# Reading a binding site one swap at a time

Picture an exposed aspartate beside a patch of alanines and leucines. It carries a full negative charge, while its greasy neighbours offer little but shape. A binder here has to satisfy both.

The target is a helix-turn-helix DNA binding domain protein from Kocuria, and the binder is a nanobody. Both are numbered sequentially along the chains shown, not by an antibody scheme.

Target sequence: MSSADSSSETLGGLTATAAQRDREKREAVQRRNAAIRAARRDGARPADLTRESALHPQMVYRIISAASPEPEAGDVAALAEAARTATTRYEDALTRRNDAIRAAVDDGMKVVEVMEATGLSHQTIHVVRKDATTH

Starting nanobody: QVQLVESGGGLVQAGGSLRLSCAASGSISSINLMGWYRQAPGKQRELVAAITSKGFIIYADSVKGRFTLSRDNAKNTVYLQMNSLKPEDTAVYYCNVRDRRSYWGQGTQVTVSS

In silico complex, binder last:
């Protein structure tokens, strides 16, 4: 689904898309981290990994110090860029979902009806509504 | 006052199609929700589909893929295209408009024979 085709989007569809993008982001992040750990084991310095990944140094240190899954071969720079792209797509999908939830509630839809259409908890919908009112 | 004019109900064979329309007139906010609920004999009224003023649509699980809701903002009119109708869809269908208050149509009977 492209962002240009938003005039007929459903709450259920937007929620499913956000869930799919979250899975894709998590997979991309895991592949990036595995490549960073593999390069560290092969002798790469943390400063080089920071430069290649463009991550904050504290994040690189957390990644290399964690208990490691099985190593994955890969280009650290390419996998870090893939993770950034997947994260942006997830954030965009989440924003669109949340805008739709707010529009539904603002137009008078009951919270229980939004819960049924999205499968989301009452607490999640409360947080979405509260974020819109805090800025 | 808000007035709702519903049309398009009737009797149809299973697998058939109907199109409902609901035109709203009167003093309603441009920020409103329009849609359809239905009530079968002995059951609670349930949401079928609704569309927000920004164009986001909600469908009940039981009608997804078969029903299509659309809205003409210039006419304050909502349309429900009902395809692949099943006997379970038999009910009185009510137009609903919400802006801070909730307004209901008189209802239109949809009967799907097997």
């Amino acid at each position: 689904m492209s962002s240009a085709d938003s005039s007929s989007e459903t709450l259920g569809g937007l929620t499913a898309t956000a869930a799919q993008r979250d899975r894709e982001k998590r997979e991309a992040v895991q592949r990036r981290n595995a490549a960073i750990r593999a390069a560290r084991r092969d002798g790469a310095r943390p400063a080089d990994l920071t430069r290649e990944s463009a991550l904050h140094p504290q994040m690189v240190y957390r990644i290399i110090s964690a208990a490691s899954p099985e190593p994955e071969a890969g280009d650290v720079a390419a996998l870090a860029e893939a993770a950034r792209t997947a994260t942006t797509r997830y954030e965009d999908a989440l924003t669109r979902r949340n805008d739709a939830i707010r529009a539904a509630v603002d137009d008078g839809m009951k919270v229980v009806e939004v819960m049924e259409a999205t499968g989301l908890s009452h607490q999640t919908i409360h947080v979405v509504r509260k974020d819109a009112t805090t800025h | 006052q808000v007035q709702l004019v519903e049309s398009g109900g009737g009797l149809v064979q299973a697998g058939g199609s109907l199109r409902l329309s609901c035109a709203a007139s009167g003093s309603i906010s441009s920020i409103n929700l329009m849609g359809w609920y239905r009530q079968a004999p002995g059951k609670q009224r349930e949401l079928v589909a609704a569309i927000t003023s920004k164009g986001f649509i909600i469908y009940a699980d039981s009608v997804k893929g078969r029903f299509t809701l659309s809205r003409d903002n210039a006419k304050n009119t909502v349309y429900l295209q009902m395809n692949s109708l099943k006997p379970e869809d038999t009910a009185v269908y009510y137009c609903n408009v919400r802006d801070r208050r909730s307004y209901w149509g008189q209802g239109t009977q949809v009967t799907v024979s097997s």

The aspartate is the target's Asp107. In the starting design, the binder's Ser53 hydrogen-bonds to it and Leu33 packs against it. Binder Phe56 sits on target Leu14, Ala100 and Ala103, Ile57 pairs backbone to backbone with Glu9 and Leu11, and Arg98 reaches Gly108 and Glu113.

Structures and outcomes alike are computed, not measured: we judge each swap by comparing the interface scores that a structure prediction model gives.

## 1. Leu33Phe/Phe56Val

This design is predicted to improve binding, and it becomes the incumbent. Phe33 keeps Leu33's packing on target Asp107 and Met109. Val56 gives up Ala103 but gains Thr10 and Leu11 while holding Leu14 and Ala100. A compact aliphatic side chain plausibly suits this patch. The pose also shifts, costing Arg98 its salt bridge with Glu113, so neither swap earns sole credit.

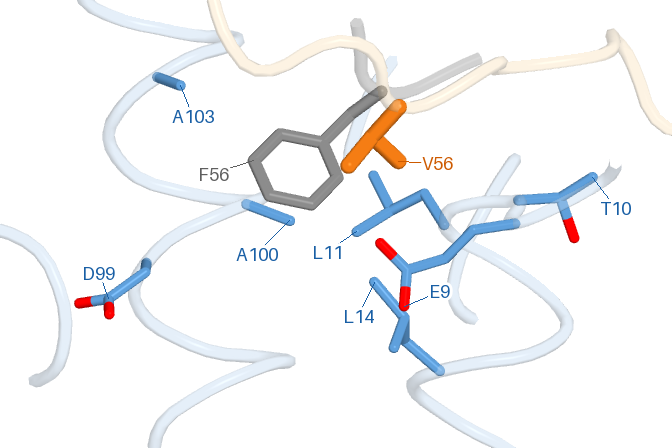
Phe56Val in close-up, old side chain gray, new one orange, and target residues including Leu11, Leu14 and Ala100 in blue. Each close-up shows one of several predicted models, with close polar atoms joined by dashes; the discussion ignores those that don't recur across predictions.

## 2. Val56Asp/Ile57Thr

The pair is predicted to be severely damaging, so the incumbent stays. Val56 was nestled against target Thr10, Leu11, Leu14 and Ala100, and Ile57 was pairing its backbone with Glu9 and Leu11. With the swaps, the model finds no reliable placement. Asp56 would bring a charge into a greasy patch, a likely problem, though Thr57 may share the blame.

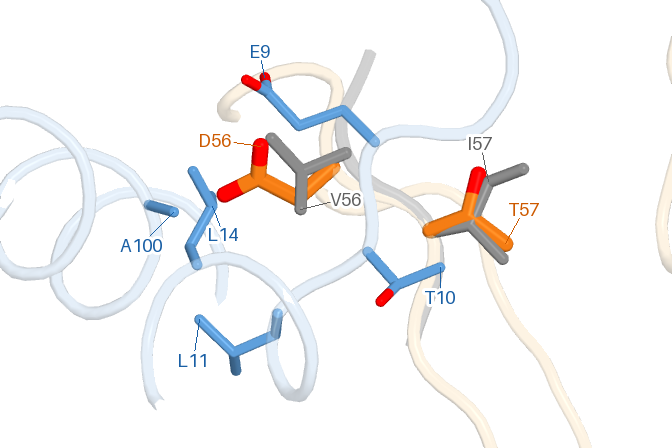
Val56Asp and Ile57Thr laid onto the earlier design's pose, near target Glu9, Leu11, Leu14 and Ala100.

## 3. Ser53Ala/Arg98Lys

Here the complex is predicted to be strongly destabilized, and the incumbent holds. Ser53 hydrogen-bonds to target Asp107 through both backbone and side chain; alanine has no hydroxyl to keep the second bond. The Arg98 side chain bonds to the backbone of Asp107 and Gly108. Lysine keeps the charge but has fewer hydrogen-bonding groups. Either loss could matter, and the pair doesn't separate them.

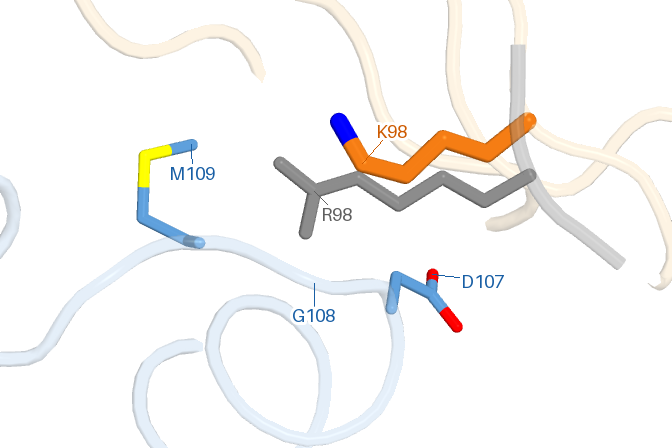
Arg98Lys in close-up, with target Asp107, Gly108 and Met109.

## 4. Thr52Ile/Gly55Asp

This is expected to be a far weaker binder than the incumbent, which remains in place. Thr52 packs on target Ala104, and Gly55 only grazes Glu9. No dependable interface survives in the model. One possible reason is that Asp55 places a second negative charge near Glu9, but the bulkier, greasier Ile52 arrives at the same time.

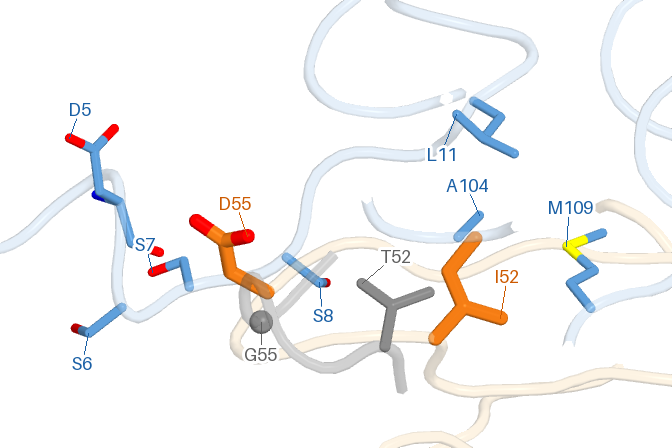
Thr52Ile and Gly55Asp in close-up, with target residues including Ser8, Leu11 and Ala104.

## 5. Thr52Ser/Val56Ile

The modelled complex is predicted to be stabilized, and this design takes over as the incumbent. Ser52 lets go of target Ala104 and comes only lightly near Asp107. Ile56 keeps every contact Val56 had, with Thr10, Leu11, Leu14 and Ala100, and adds Glu9. The slightly larger aliphatic side chain probably fills the patch better, although the serine swap could also contribute.

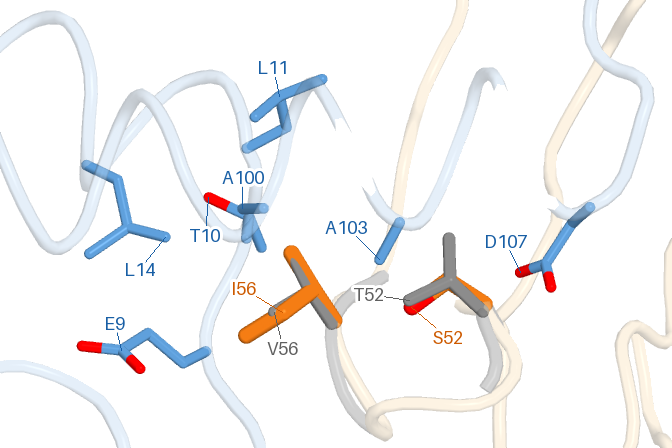
Val56Ile and Thr52Ser in close-up, with target residues including Glu9, Leu11, Ala100 and Asp107.

## 6. Ile57Thr/Arg98Ile

Binding is predicted to be badly impaired, and the incumbent is kept. Ile57 packs on target Ser8 and Thr10 as well as pairing its backbone with Glu9 and Leu11. Arg98 hydrogen-bonds through its side chain to the backbone of Gly108. The model offers no trustworthy pose for the new pair. Isoleucine at 98 cannot make that side-chain bond, which is a likely part of the cost.

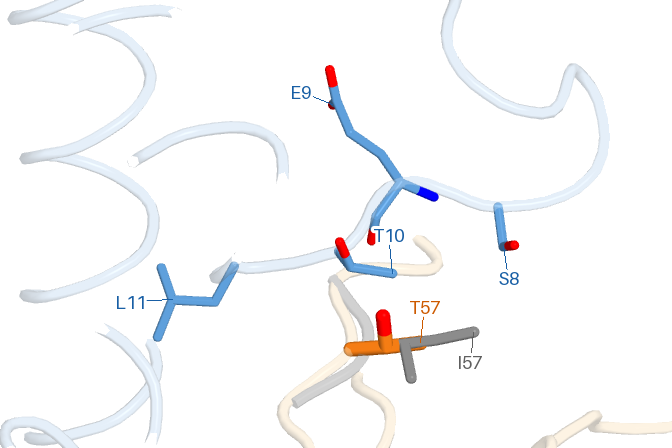
Ile57Thr laid onto the earlier design's pose, with target Ser8, Glu9, Thr10 and Leu11.

## 7. Phe33Leu/Ser53Thr

The double swap is predicted to be highly damaging; the incumbent stands. This time there is an interface to read. Leu33 trades target Asp107 for Gly108 and keeps Met109. Thr53 loses both hydrogen bonds to Asp107, and Ile56 slips off Glu9, Thr10 and Leu14. Lys54 gains a salt bridge with Asp107, but that apparently doesn't repay the losses. Threonine still has a hydroxyl, so placement may be the trouble.

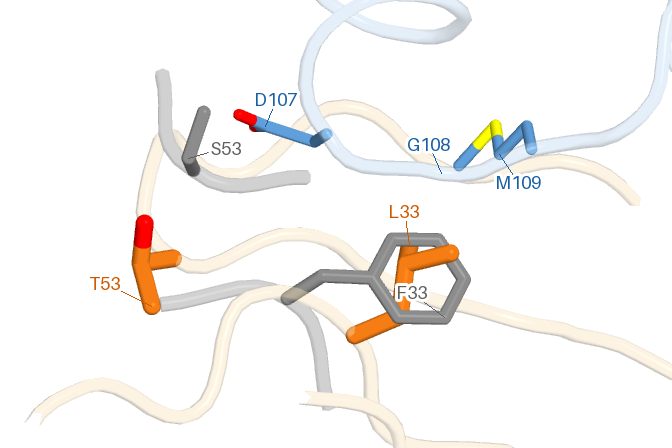
Phe33Leu and Ser53Thr in close-up, with target Asp107, Gly108 and Met109.

## 8. Ile31His/Ser53Thr

Paired this way, the swaps are expected to give a much weaker binder, so the incumbent carries on. Ile31 had no lasting contact with the target, while Ser53 held Asp107 with two hydrogen bonds. The model cannot place the new version with confidence. Both newcomers can hydrogen-bond, so the old contacts don't explain the drop.

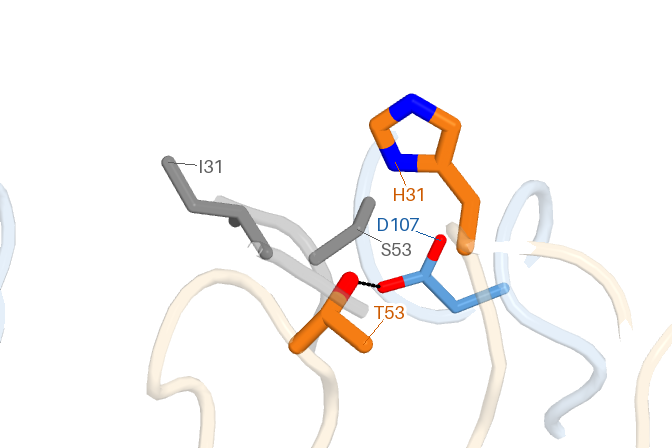
Ser53Thr and Ile31His in close-up, with target Asp107.

## 9. Ile56Thr/Arg98Ser

A large loss of binding is predicted, and the incumbent survives. Ile56 lies across target Glu9, Thr10, Leu11, Leu14 and Ala100, while Arg98 bonds to the Gly108 backbone and packs on that residue. No clear pose emerges afterwards. Thr56 is more polar than a greasy patch is likely to favour, and Ser98 is short and uncharged. The two effects remain tangled.

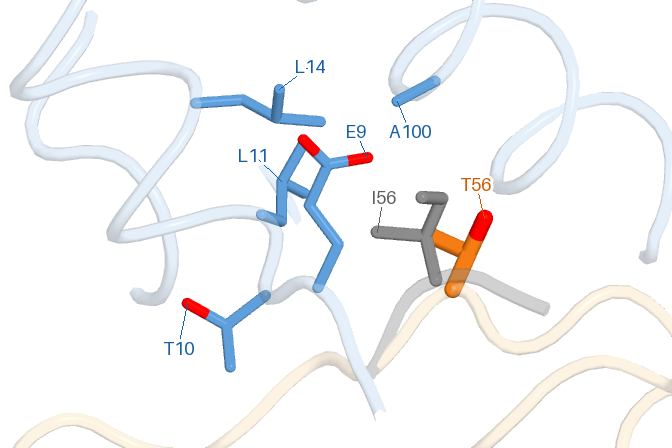
Ile56Thr laid onto the earlier design's pose, with target residues including Glu9, Leu11, Leu14 and Ala100.

## 10. Phe33Arg/Arg98Lys

The design is predicted to be far less stable in complex, leaving the incumbent unchanged. Phe33 packs on target Asp107 and Met109, and Arg98 anchors at Gly108. Arg33 could in principle attract Asp107, yet the modelled interface is lost. Lys98 again offers fewer hydrogen-bonding groups than arginine, a possible cause, but the pair leaves the cost of Arg33 itself unknown.

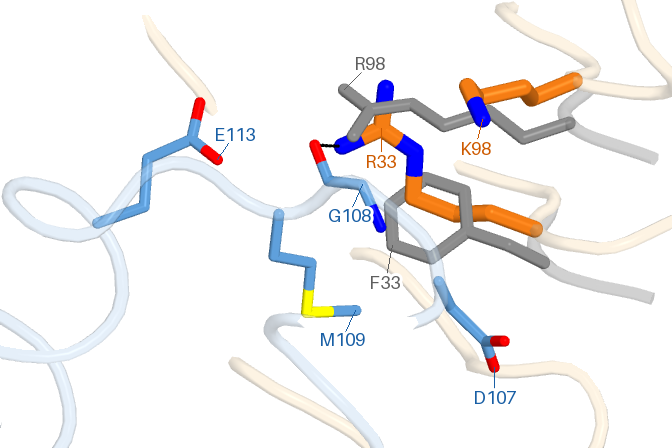
Phe33Arg and Arg98Lys in close-up, with target Asp107, Gly108, Met109 and Glu113.

## 11. Ile56Val/Ile57Val

Even this gentle-looking pair is predicted to impair binding severely, and the incumbent is retained. Ile56 covers target residues from Glu9 to Leu14 plus Ala100; Ile57 packs on Ser8 and Thr10. Each swap trims a little greasy surface and leaves a side chain of the same type. Lost packing may contribute, but the contacts don't account for so large a fall.

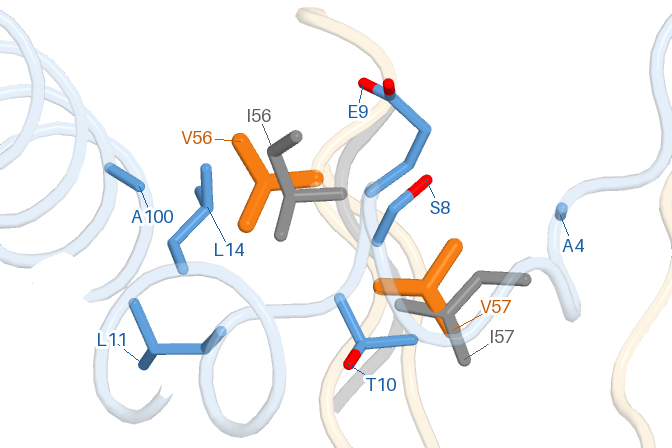
Ile56Val and Ile57Val in close-up, with target residues including Ser8, Thr10, Leu11 and Ala100.

## 12. Ile31His/Gly55Leu/Ile56Val

The triple swap is predicted to be very damaging, and the incumbent is not displaced. Of the three original residues, only Ile56 has broad contacts, on target Glu9, Thr10, Leu11, Leu14 and Ala100. Gly55 merely skims Glu9, and Ile31 touches nothing steadily. The new arrangement has no dependable pose, so the contacts can't tell us which swap does the harm.

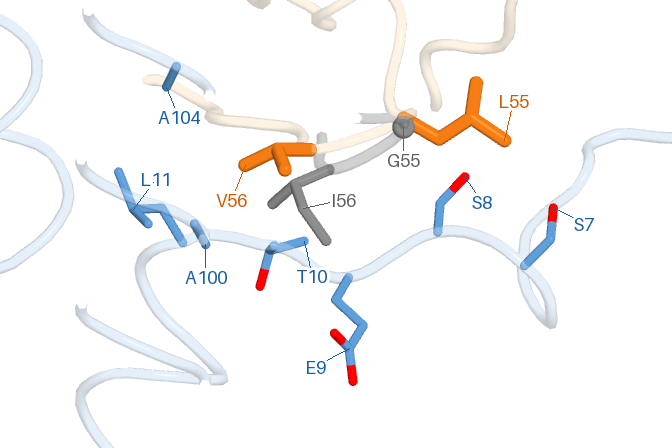
Ile56Val and Gly55Leu in close-up, with target residues including Ser8, Glu9, Leu11 and Ala100.

## 13. Ser52Thr/Arg98Ile

Much weaker binding is expected here, and the incumbent goes forward untouched. Thr52 packs on target Ala104, and Ile98 still packs on Gly108. What disappears is the arginine side chain's hydrogen bond to the Gly108 backbone, which isoleucine cannot make. That is a reasonable suspect, though Lys54 also leaves Ala103 and Ile56 leaves Glu9.

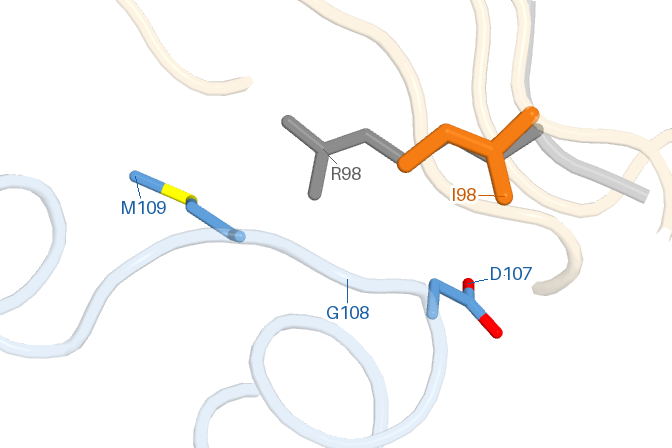
Arg98Ile in close-up, with target Asp107, Gly108 and Met109.

## 14. Gly55Leu/Ser102Asp

This combination is predicted to be advantageous and becomes the new incumbent. Oddly, little changes at the interface: Leu55, like Gly55, just grazes target Glu9, and neither Ser102 nor Asp102 has a steady target contact. The contacts don't explain the gain, and nothing separates the two swaps.

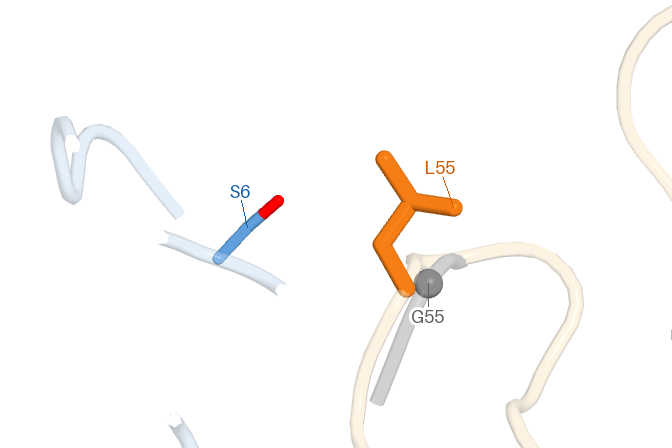
Gly55Leu in close-up, with target Ser6.

## 15. Ile31His/Ser53Thr/Ile56Val

Binding is predicted to fall sharply, so the incumbent stays where it is. Ser53 gives up an established pair of hydrogen bonds to target Asp107, and Ile56 its broad packing around Leu11 and Ala100. The model reaches no firm pose. Trimming Ile56 may hurt the greasy contact, but with three swaps at once that remains a guess.

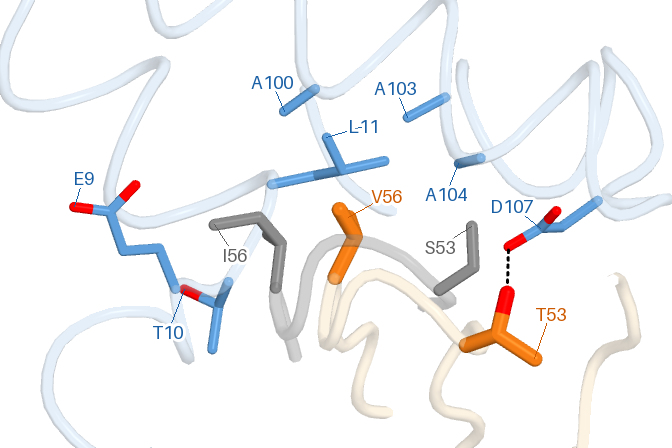
Ile56Val and Ser53Thr in close-up, with target residues including Leu11, Ala100 and Asp107.

## 16. Ile31His/Phe33Leu/Ser53Thr

Together, these swaps are predicted to improve binding, and the design becomes the incumbent. His31 now hydrogen-bonds to target Asp107. Leu33 pairs its backbone with Asp107 and still packs on Met109, while Thr53 keeps both of Ser53's hydrogen bonds and adds packing. More polar contact around the aspartate is a plausible reason. The pose shifts too: Leu55 gains Ser8 and a backbone pairing with Glu9, while Tyr37 loses its bond to Glu113.

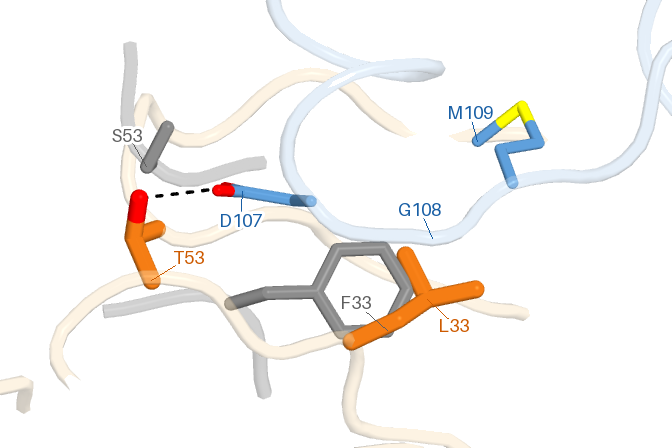
Phe33Leu and Ser53Thr in close-up, with target Asp107, Gly108 and Met109.

## 17. Thr53Glu/Ile58Met

The pair is predicted to impair binding, plainly rather than drastically, and the incumbent holds. Glu53 keeps its backbone bond to target Asp107 but loses the side-chain one, and now sets like charge against like. Lys54 gains a salt bridge with Asp107, perhaps softening the blow. Met58 keeps Met109 but swaps Leu11 and Ala117 for Glu113, so it may contribute as well.

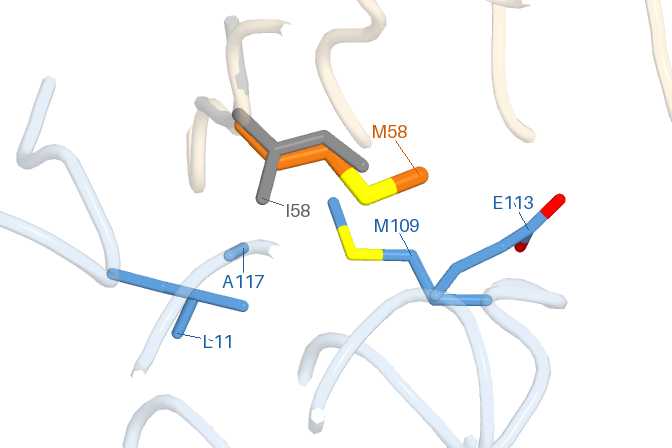
Ile58Met in close-up, with target Leu11, Met109, Glu113 and Ala117.

## 18. Ser52Thr/Ile56Leu

This is expected to be a far weaker binder, and the incumbent remains. The swapped positions look healthy: Thr52 still packs on target Asp107, and Leu56 keeps Leu11 and Ala100 while adding Glu9 and Ala104. The visible damage is next door, where Thr53 loses all its contacts with Asp107. That loss is a likely reason, though which swap causes it is unclear.

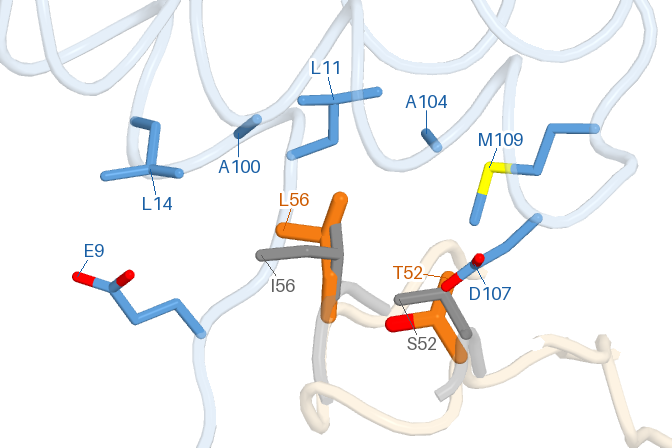
Ile56Leu and Ser52Thr in close-up, with target residues including Leu11, Ala100, Ala104 and Asp107.

## Where the designs arrive

The overall best is the design with His31, Leu33 and Thr53, built on Ser52, Leu55, Ile56 and Asp102. It is predicted to bind far better than the start, with a confident modelled interface. Whether it binds in reality is unknown.

Final nanobody: QVQLVESGGGLVQAGGSLRLSCAASGSISSHNLMGWYRQAPGKQRELVAAISTKLIIIYADSVKGRFTLSRDNAKNTVYLQMNSLKPEDTAVYYCNVRDRRDYWGQGTQVTVSS

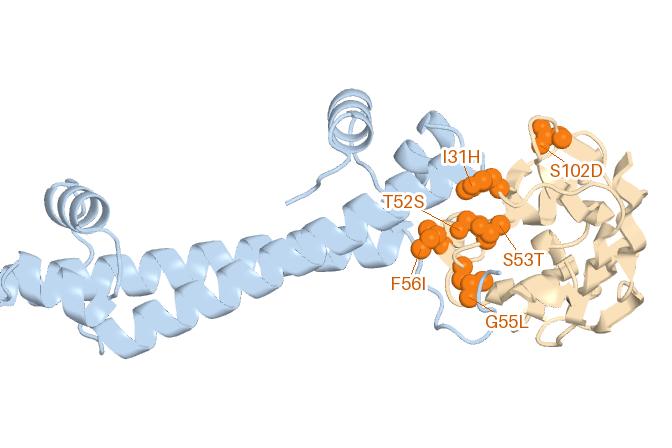
The whole final complex, target pale blue and binder pale orange, with side chains that differ from the start as orange spheres.

## What this target wants from a binder

The predictions favor a polar cluster around target Asp107. Position 53 wants a hydroxyl: serine works, and threonine works once His31 and Leu33 arrive together on the later background. Thr53 fares badly in the earlier combinations, so its value depends on context. Alanine and glutamate there both accompany losses. At 33, phenylalanine and leucine each appear in improved designs.

Against the greasy patch around Leu11 and Ala100, the predictions favor an aliphatic residue at 56, with isoleucine the best supported. Aspartate and threonine there come with large losses; so do later returns to valine and the move to leucine, always alongside other swaps. Isoleucine also looks worth keeping at 57 and 58, again from paired evidence.

At 98, keep arginine, whose side chain reaches the Gly108 backbone and, in the final model, Glu113. Lysine, isoleucine and serine all coincide with large losses, though never alone. Small Ser52 is favored over threonine or isoleucine, with the same caution.

Above all, avoid putting negative charge close to Asp107 or into the greasy patch, and avoid judging a swap without its neighbours.